Engineer: The site on this Bacillota VWFA domain-containing protein is a hydrophobic patch between a helix and a sheet, bordered by acidic residues. A binder has to cover the greasy surface while accommodating the charges around it. Ours is a 67-residue helical minibinder.

Target sequence: MAKTTELVFILDQSGSMYGQEKDVIGGFNSMIDAQNDQEGDVLVTTVMFSNRPQMIHDRENAKNIRHLTEHDYRPGGSTALYDAIGETGSHIQTIHKYVRKEDVPEKTIVAITTDGQENASLRWSTDEVRKLIEQCMNDGWEFLFLAEDLDAASEAGCIGISADWVFSYN

Starting binder: SKVREELRKLVKEIVKEDKDPHFVILLAFAVFFEVANIAKKILKNDKFSKKQKEKAKKVIDFIEKNQ

In silico complex, binder last:
């Protein structure tokens, strides 16, 4: 396995995130800065979702990632949480399957932020996301779930993310 | 690890009492990735209160003591 850490950010950009732009942007930018202050290779995937997921960074070297601004993060729309997790997770899982074993990152870490309950996914069900997450955890992936309130936090339980790594805010 | 579990519990107690989104996000990232520099951003930002900075310092000290 490569001595590379793979960070995956799945960031809620739905309309209910209005007013939280600076907090989300600040958290992301601070995380990138902190990673770049450490030794080691870090690959970053960043997905923003509302009605559908959009990939902003696709396994990009963290040193090449510029700070996000409010032009990059623009809340609006509904909450396709399961499509965002499913599409992102399956994308990376497929890459790990087809690269050489020595090129699979040593550590894959997924951070999910949301302030709402799933309400717009068209391709991934709860059960399909739960099975994907279970497979990824069996491969050593770790998941952090940041939710605005208890209703949003309950989504983590539905898809099998450990309560130990669920944090609520606001 | 045992250290990571203790750090997680410390942060969960802190964020029970303070739900400021920026504060919670930075502390959750700091514990999840075990990177003190993430929490140090709290000390450098004047929007955060004295109490928030004191709590962030506890997290920073814990991470650095156990590295």
């Amino acid at each position: 396995m490569a001595k590379t850490t793979e960070l995956v950010f799945i960031l809620d950009q739905s309309g209910s995130m209005y007013g939280q732009e600076k907090d989300v942007i600040g958290g992301f930018n601070s995380m990138i800065d902190a990673q770049n202050d450490q030794e080691g290779d870090v690959l970053v995937t960043t997905v923003m979702f509302s009605n559908r997921p959009q990939m902003i960074h696709d396994r990009e070297n963290a040193k090449n990632i510029r700070h996000l601004t409010e032009h990059d993060y623009r809340p609006g729309g509904s909450t396709a949480l399961y499509d965002a997790i499913g599409e992102t997770g399956s994308h990376i899982q497929t890459i790990h399957k087809y690269v050489r074993k020595e090129d699979v990152p040593e550590k894959t870490i997924v951070a999910i932020t949301t302030d709402g309950q799933e309400n717009a996914s068209l391709r991934w069900s709860t059960d399909e996301v739960r099975k994907l997450i279970e497979q990824c955890m069996n491969d050593g992936w770790e998941f952090l779930f940041l939710a605005e309130d208890l209703d949003a936090a309950s989504e983590a339980g539905c898809i099998g993310i450990s309560a130990d790594w669920v944090f609520s805010y606001n | 690890s045992k250290v990571r579990e203790e750090l997680r519990k410390l942060v969960k107690e802190i964020v029970k009492e303070d739900k400021d989104p920026h504060f919670v996000i930075l502390l959750a990232f700091a514990v999840f990735f075990e990177v003190a520099n993430i929490a140090k951003k709290i000390l450098k930002n004047d929007k955060f209160s004295k109490k928030q900075k004191e709590k962030a310092k506890k997290v920073i000290d814990f991470i650095e003591k156990n590295q």

Analyst: All the structures and binding effects here are computed, not measured in a laboratory.

Engineer: Binder Lys41, in helix 3, touches target Ser30 and forms a salt bridge with Asp33. Is the K41R design going to bind worse?

Analyst: No, about equally in the prediction, so the starting design remains the current lead. Arg41 lies against target Ser30 and Asp33 and pairs with Asp37, apparently trading one salt bridge for another.

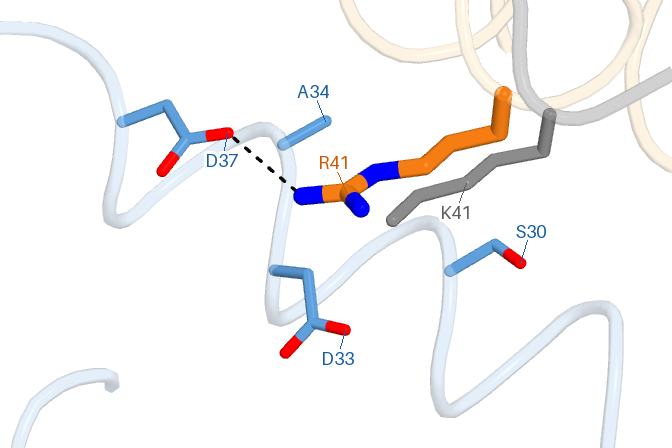
K41R, with the old side chain gray, the new one orange, and target Ser30, Asp33, Ala34 and Asp37 blue. Only one of the repeated predictions is pictured each time, with dashes for its possible hydrogen bonds; some don't hold up in repeat predictions, and the text doesn't count them.

Engineer: Binder Pro21 begins helix 2, against target Asp23 and Tyr169. Does P21L weaken or strengthen the association?

Analyst: It is predicted to strengthen it greatly, and this becomes the current lead. Leu21 keeps the Tyr169 contact, binder His22 gains a hydrogen bond to the target's Gly26 backbone, and binder Val11 reaches target Phe167. Some contacts are lost, but replacing rigid proline may let the helix settle better.

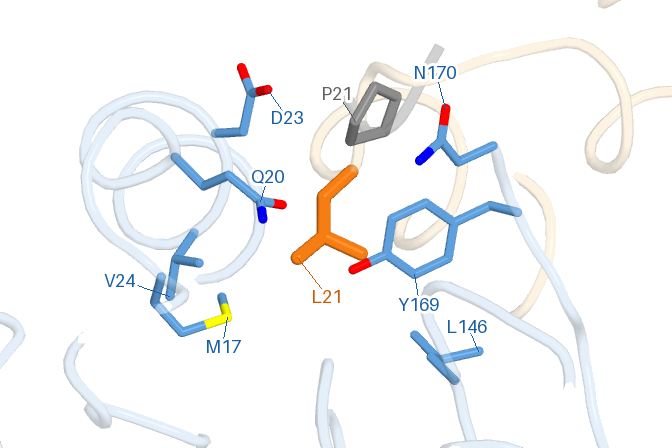
P21L among target Asp23, Leu146 and Tyr169.

Engineer: Binder Asp20, in a loop, sits near the like charge of target Asp23. Is D20K likely to hurt the interaction?

Analyst: Yes, it is predicted to hurt badly. Lys20 touches Asp23 without forming a salt bridge, and binder Lys47 loses its own bridge to that residue. In this design, that loss may outweigh the relief from repulsion.

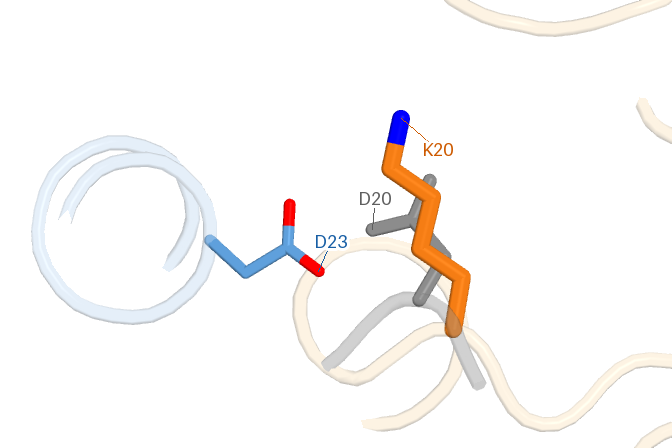
D20K beside target Asp23.

Engineer: Binder Arg4, in helix 1, pairs with target Glu142 and rests on Trp165, while binder loop residue Lys47 pairs with target Asp23. True or false: R4K+K47D binds less tightly than the current lead.

Analyst: True, far less tightly in the model. Lys4 keeps both contacts, but Asp47 has no stable partner. The lost salt bridge is a plausible cause, though neither substitution is tested alone.

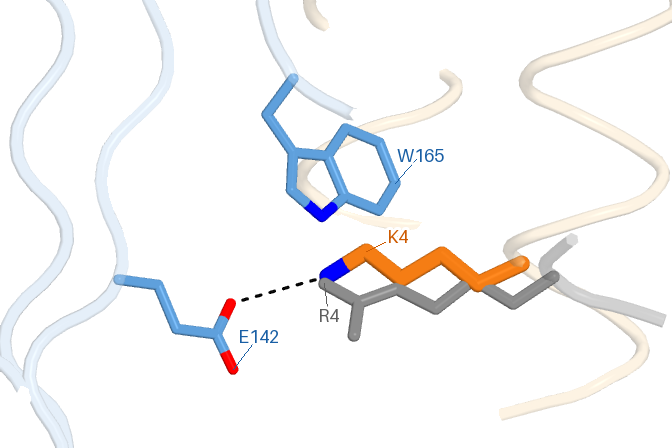
R4K with target Glu142 and Trp165.

Engineer: In the current lead, binder Lys41 touches target Asp33 and Ala34 and pairs with Asp37. Is K41R going to bind worse here?

Analyst: No, predicted binding is about equal, so it is not kept. Arg41 bridges both aspartates and hydrogen-bonds to the target's Ser30 backbone. Such polar contacts may add little because water competes for them.

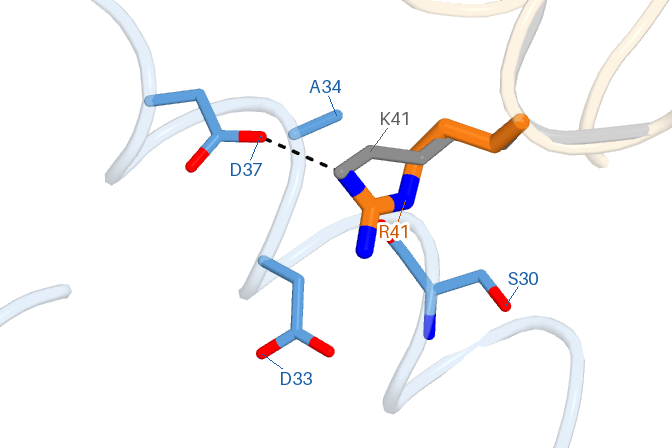
K41R near target Ser30, Asp33, Ala34 and Asp37.

Engineer: Binder Ala39, in helix 3, makes no lasting contact with the target. Does A39V weaken or strengthen the association?

Analyst: It weakens the predicted association. Val39 also stays off the target, and binder Phe33 gains a contact with target Thr5, so the contacts don't explain it. Valine's lower helix propensity might contribute.

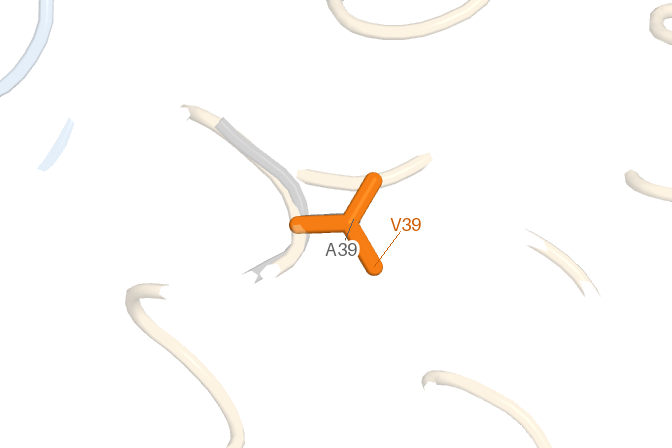
A39V, with no target residue close enough to draw.

Engineer: Binder Leu26, in helix 2, rests against target Ser30 and Met31. Is L26Y likely to hurt?

Analyst: Yes, severely, by the prediction. No reliable binding arrangement emerges, so the new contacts are unknown. Tyrosine may be too bulky to fit against the target helix.

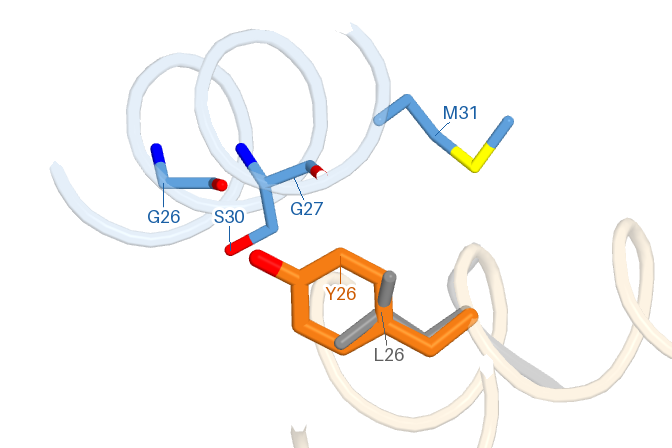
L26Y laid onto the earlier design's pose, beside target Gly26, Gly27, Ser30 and Met31.

Engineer: Binder Phe32, in helix 2, covers target Ile109, Glu142, Leu144 and Trp165. Binder Ile38, in helix 3, touches target Met31. True or false: F32W+I38R binds less tightly.

Analyst: True, computed binding is much weaker. Yet both keep their contacts and add hydrogen bonds, Trp32 to target Glu142 and Arg38 to target Gln35. Extra bulk or a charge beside Met31 could be costly, but the two substitutions can't be separated.

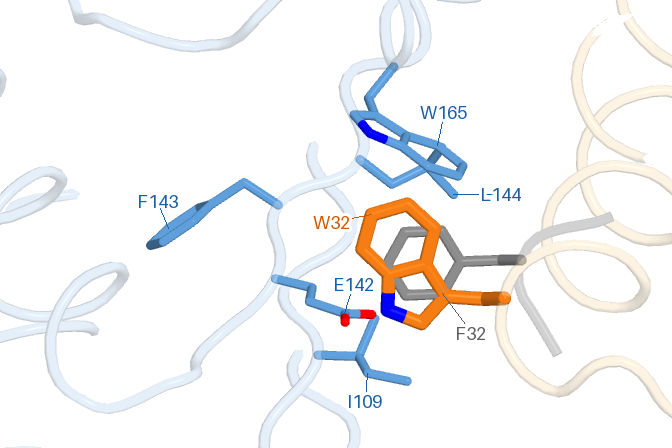
F32W against target Ile109, Glu142, Leu144 and Trp165.

Engineer: In helix 2, binder Phe29 sits among target Leu7, Phe9, Met31, Ala111 and Leu144, and binder Phe33 touches target Ile109. Is F29M+F33L going to bind worse?

Analyst: Yes, it is predicted to be worse. Met29 loses Leu7, which Leu33 picks up, and binder Ile25, Leu26 and Ala28 each lose a hydrophobic contact. The aromatic pair probably fills this patch better.

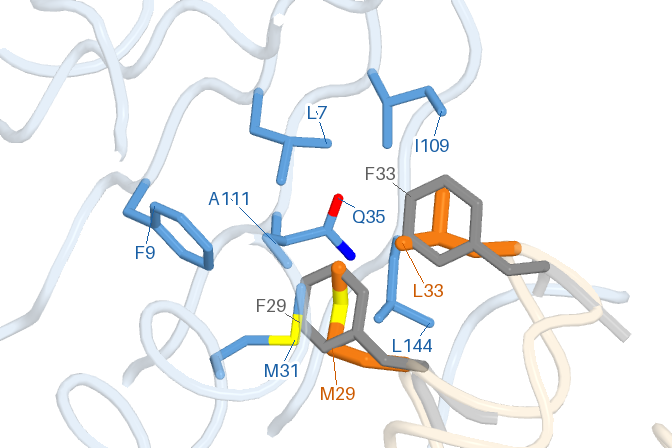
F29M+F33L among target Leu7, Phe9, Met31, Ile109 and Leu144.

Engineer: In the binder's first loop, Asp18 shares a backbone hydrogen bond with target Asn170, which binder Lys19 also touches. Does D18M+K19V weaken or strengthen the association?

Analyst: It weakens it sharply in the model. Both new residues only graze target Tyr169, and the Asn170 contacts disappear. The hydrophobic pair may reshape the loop and pull its backbone away.

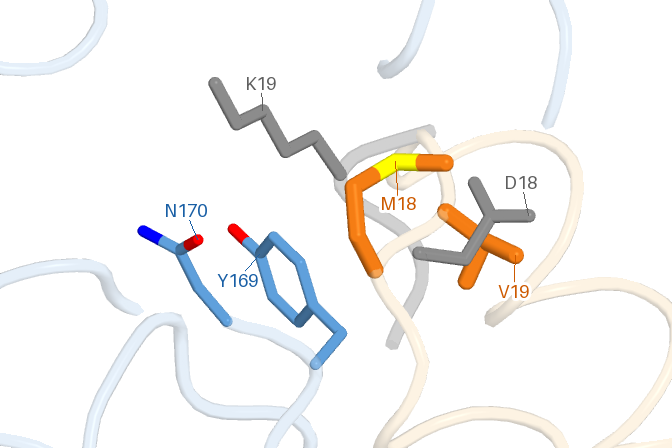
D18M+K19V near target Tyr169 and Asn170.

Engineer: Back to binder Phe32, lying over target Ile109, Glu142, Leu144 and Trp165. Is F32P likely to hurt?

Analyst: Yes, a large loss is predicted. Pro32 retains Ile109 and Leu144 and makes a backbone hydrogen bond to target Lys107. However, proline lacks the amide hydrogen that a helix uses, so it probably distorts helix 2.

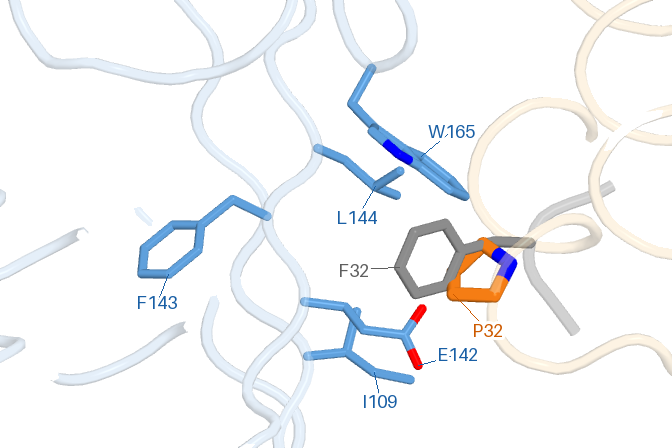
F32P beside target Ile109, Glu142, Leu144 and Trp165.

Engineer: F32A+K41R changes that same phenylalanine along with binder Lys41, the partner of target Asp37. True or false: it binds less tightly.

Analyst: False, it is predicted to bind more tightly, and both substitutions join the current lead. Ala32 touches only target Leu144, Arg41 bridges target Asp33 and Asp37, and binder Leu21 gains target Leu146 and a backbone hydrogen bond to Asp23. K41R alone made little difference on the same lead, which points to F32A, by itself or with the arginine. A small, helix-friendly residue may help the binder seat itself.

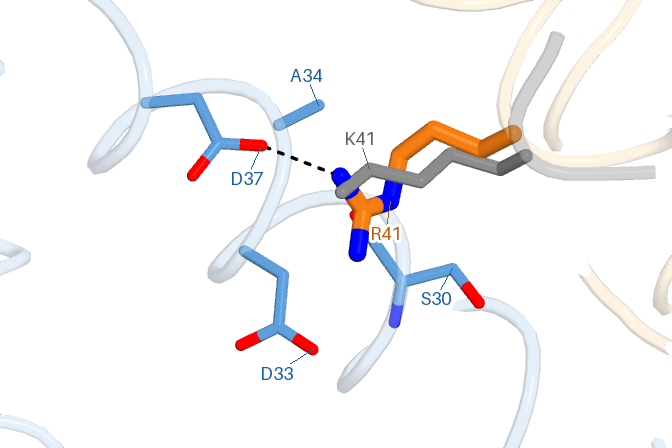
K41R facing target Ser30, Asp33, Ala34 and Asp37.

Engineer: In helix 1, binder Arg8 holds target Asp164 through a salt bridge and a hydrogen bond to its backbone, and leans on Trp165. Binder Val11 touches target Phe167. Is R8H+V11I going to bind worse?

Analyst: Yes, far worse in the prediction, with no dependable placement on the target. Histidine is shorter and mostly neutral, so it probably cannot replace the salt bridge, although crowding by Ile11 could also matter.

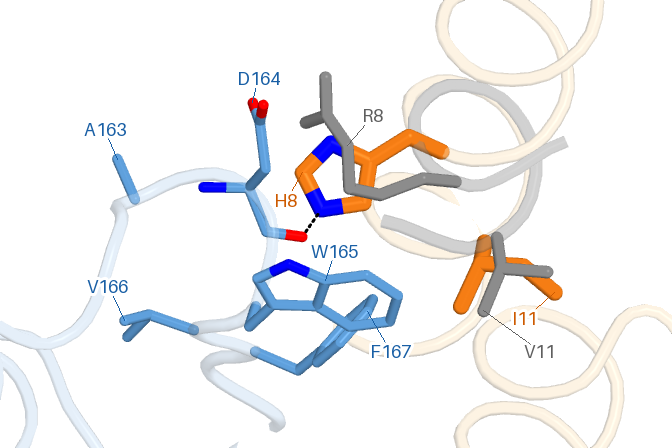
R8H+V11I with target Asp164, Trp165 and Phe167.

Engineer: Binder Ala28, in helix 2, touches target Phe167. Does A28M weaken or strengthen the association?

Analyst: It is expected to weaken it. Met28 additionally reaches target Leu144 and Leu146, but binder Val15 loses Phe167. The longer side chain may disturb an already snug fit.

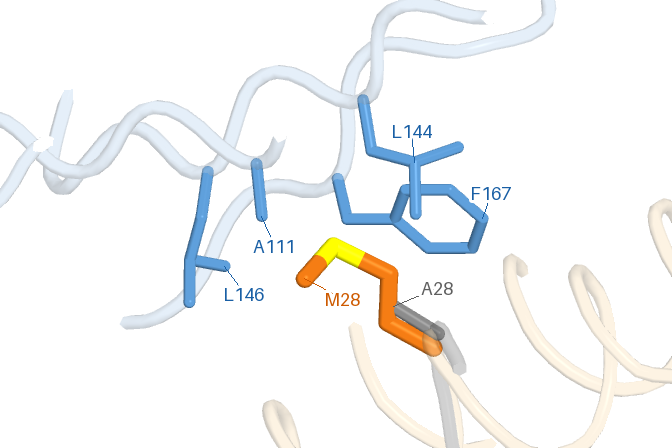
A28M among target Ala111, Leu144, Leu146 and Phe167.

Engineer: Binder Arg4 contacts target Glu142 and Trp165, and binder Ile25, in helix 2, spans target Gly27 and Leu146. Is R4Q+I25G likely to hurt?

Analyst: Yes, modelled binding falls steeply. Gln4 keeps Trp165 but loses the salt bridge, and Gly25 hardly reaches Leu146. Lost charge pairing, a cavity and a looser helix could each contribute.

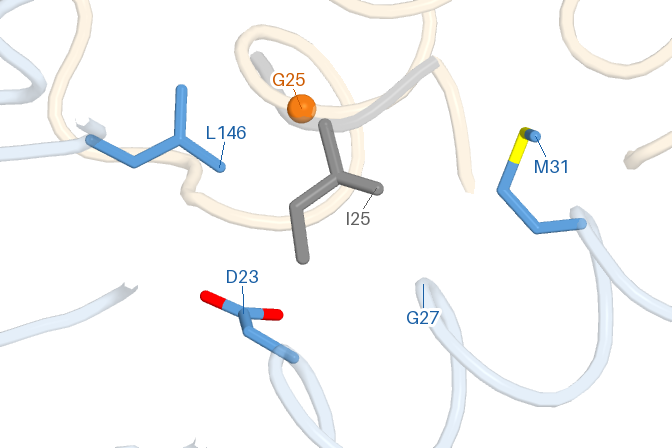
I25G near target Asp23, Gly27, Met31 and Leu146.

Engineer: Binder Leu21 touches target Leu146 and Tyr169, and its backbone bonds to Asp23. Further along helix 2, binder Val31 touches target Trp165. True or false: L21G+V31W binds less tightly.

Analyst: True, by a wide predicted margin. Gly21 keeps only the backbone bond. Trp31 spreads across target Leu144, Trp165 and Phe167, while binder Ala32, Arg8 and Val15 lose those respective contacts. Either the missing leucine or the intruding tryptophan could be responsible.

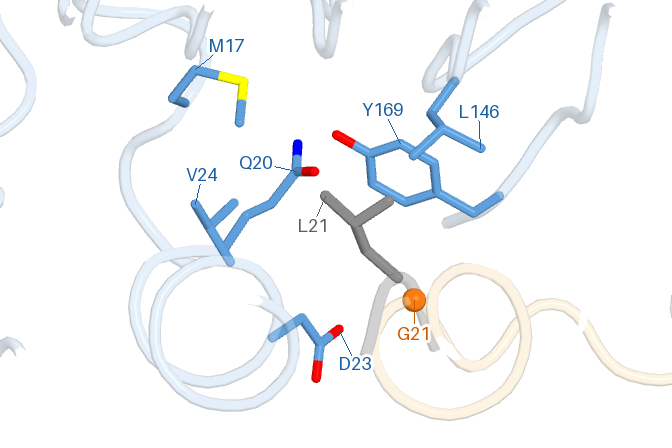
L21G beside target Asp23, Leu146 and Tyr169.

Engineer: Binder Asp20 still sits near the negative charge of target Asp23. On the current lead, is D20K going to bind worse?

Analyst: No, it is predicted to bind better, and it is kept. Lys20 now forms a salt bridge with Asp23, probably turning repulsion into attraction. Before F32A+K41R, the same substitution made no such bridge and cost binder Lys47 its own, so its value appears to depend on the surrounding design.

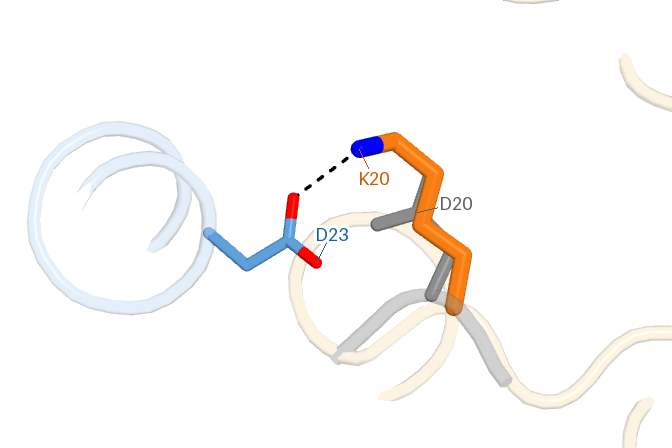
D20K next to target Asp23.

Engineer: Which design is best overall?

Analyst: The one carrying D20K+P21L+F32A+K41R. It is predicted to bind far better than the start, with a confidently modelled interface.

Final binder: SKVREELRKLVKEIVKEDKKLHFVILLAFAVAFEVANIAKRILKNDKFSKKQKEKAKKVIDFIEKNQ

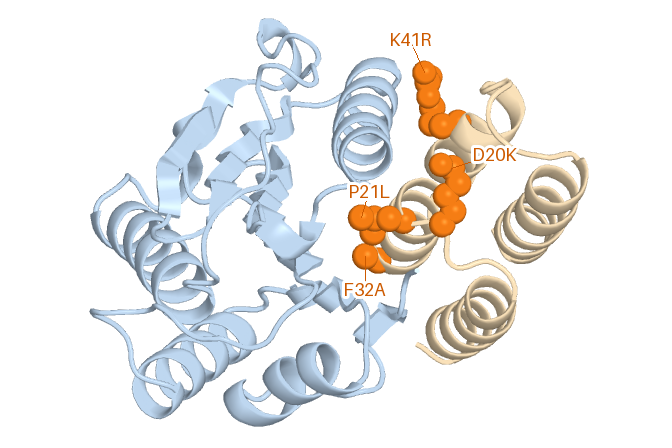
The final complex, with the target pale blue, the binder pale orange, and side chains that differ from the start as orange spheres.

Engineer: What does this target want from a binder?

Analyst: The predictions favor a hydrophobic face on binder helix 2: Leu21 against target Tyr169, Ile25 and Leu26 along the target helix, and Phe29 and Phe33 over the sheet. They prefer alanine at binder positions 28 and 32, even though larger residues make more contacts.

Around the edge, they favor positive binder residues facing target acids: Arg4 at Glu142, Arg8 at Asp164, and Lys20 at Asp23, provided that salt bridge can form. Lysine and arginine serve about equally at binder position 41. Support for Arg4, Arg8, Ile25 and the two phenylalanines comes only from paired substitutions, so their individual roles are less certain.

The predictions argue against proline or glycine in helix 2, extra bulk at binder positions 26 and 28, valine at 39, and loop changes that give up target Asn170.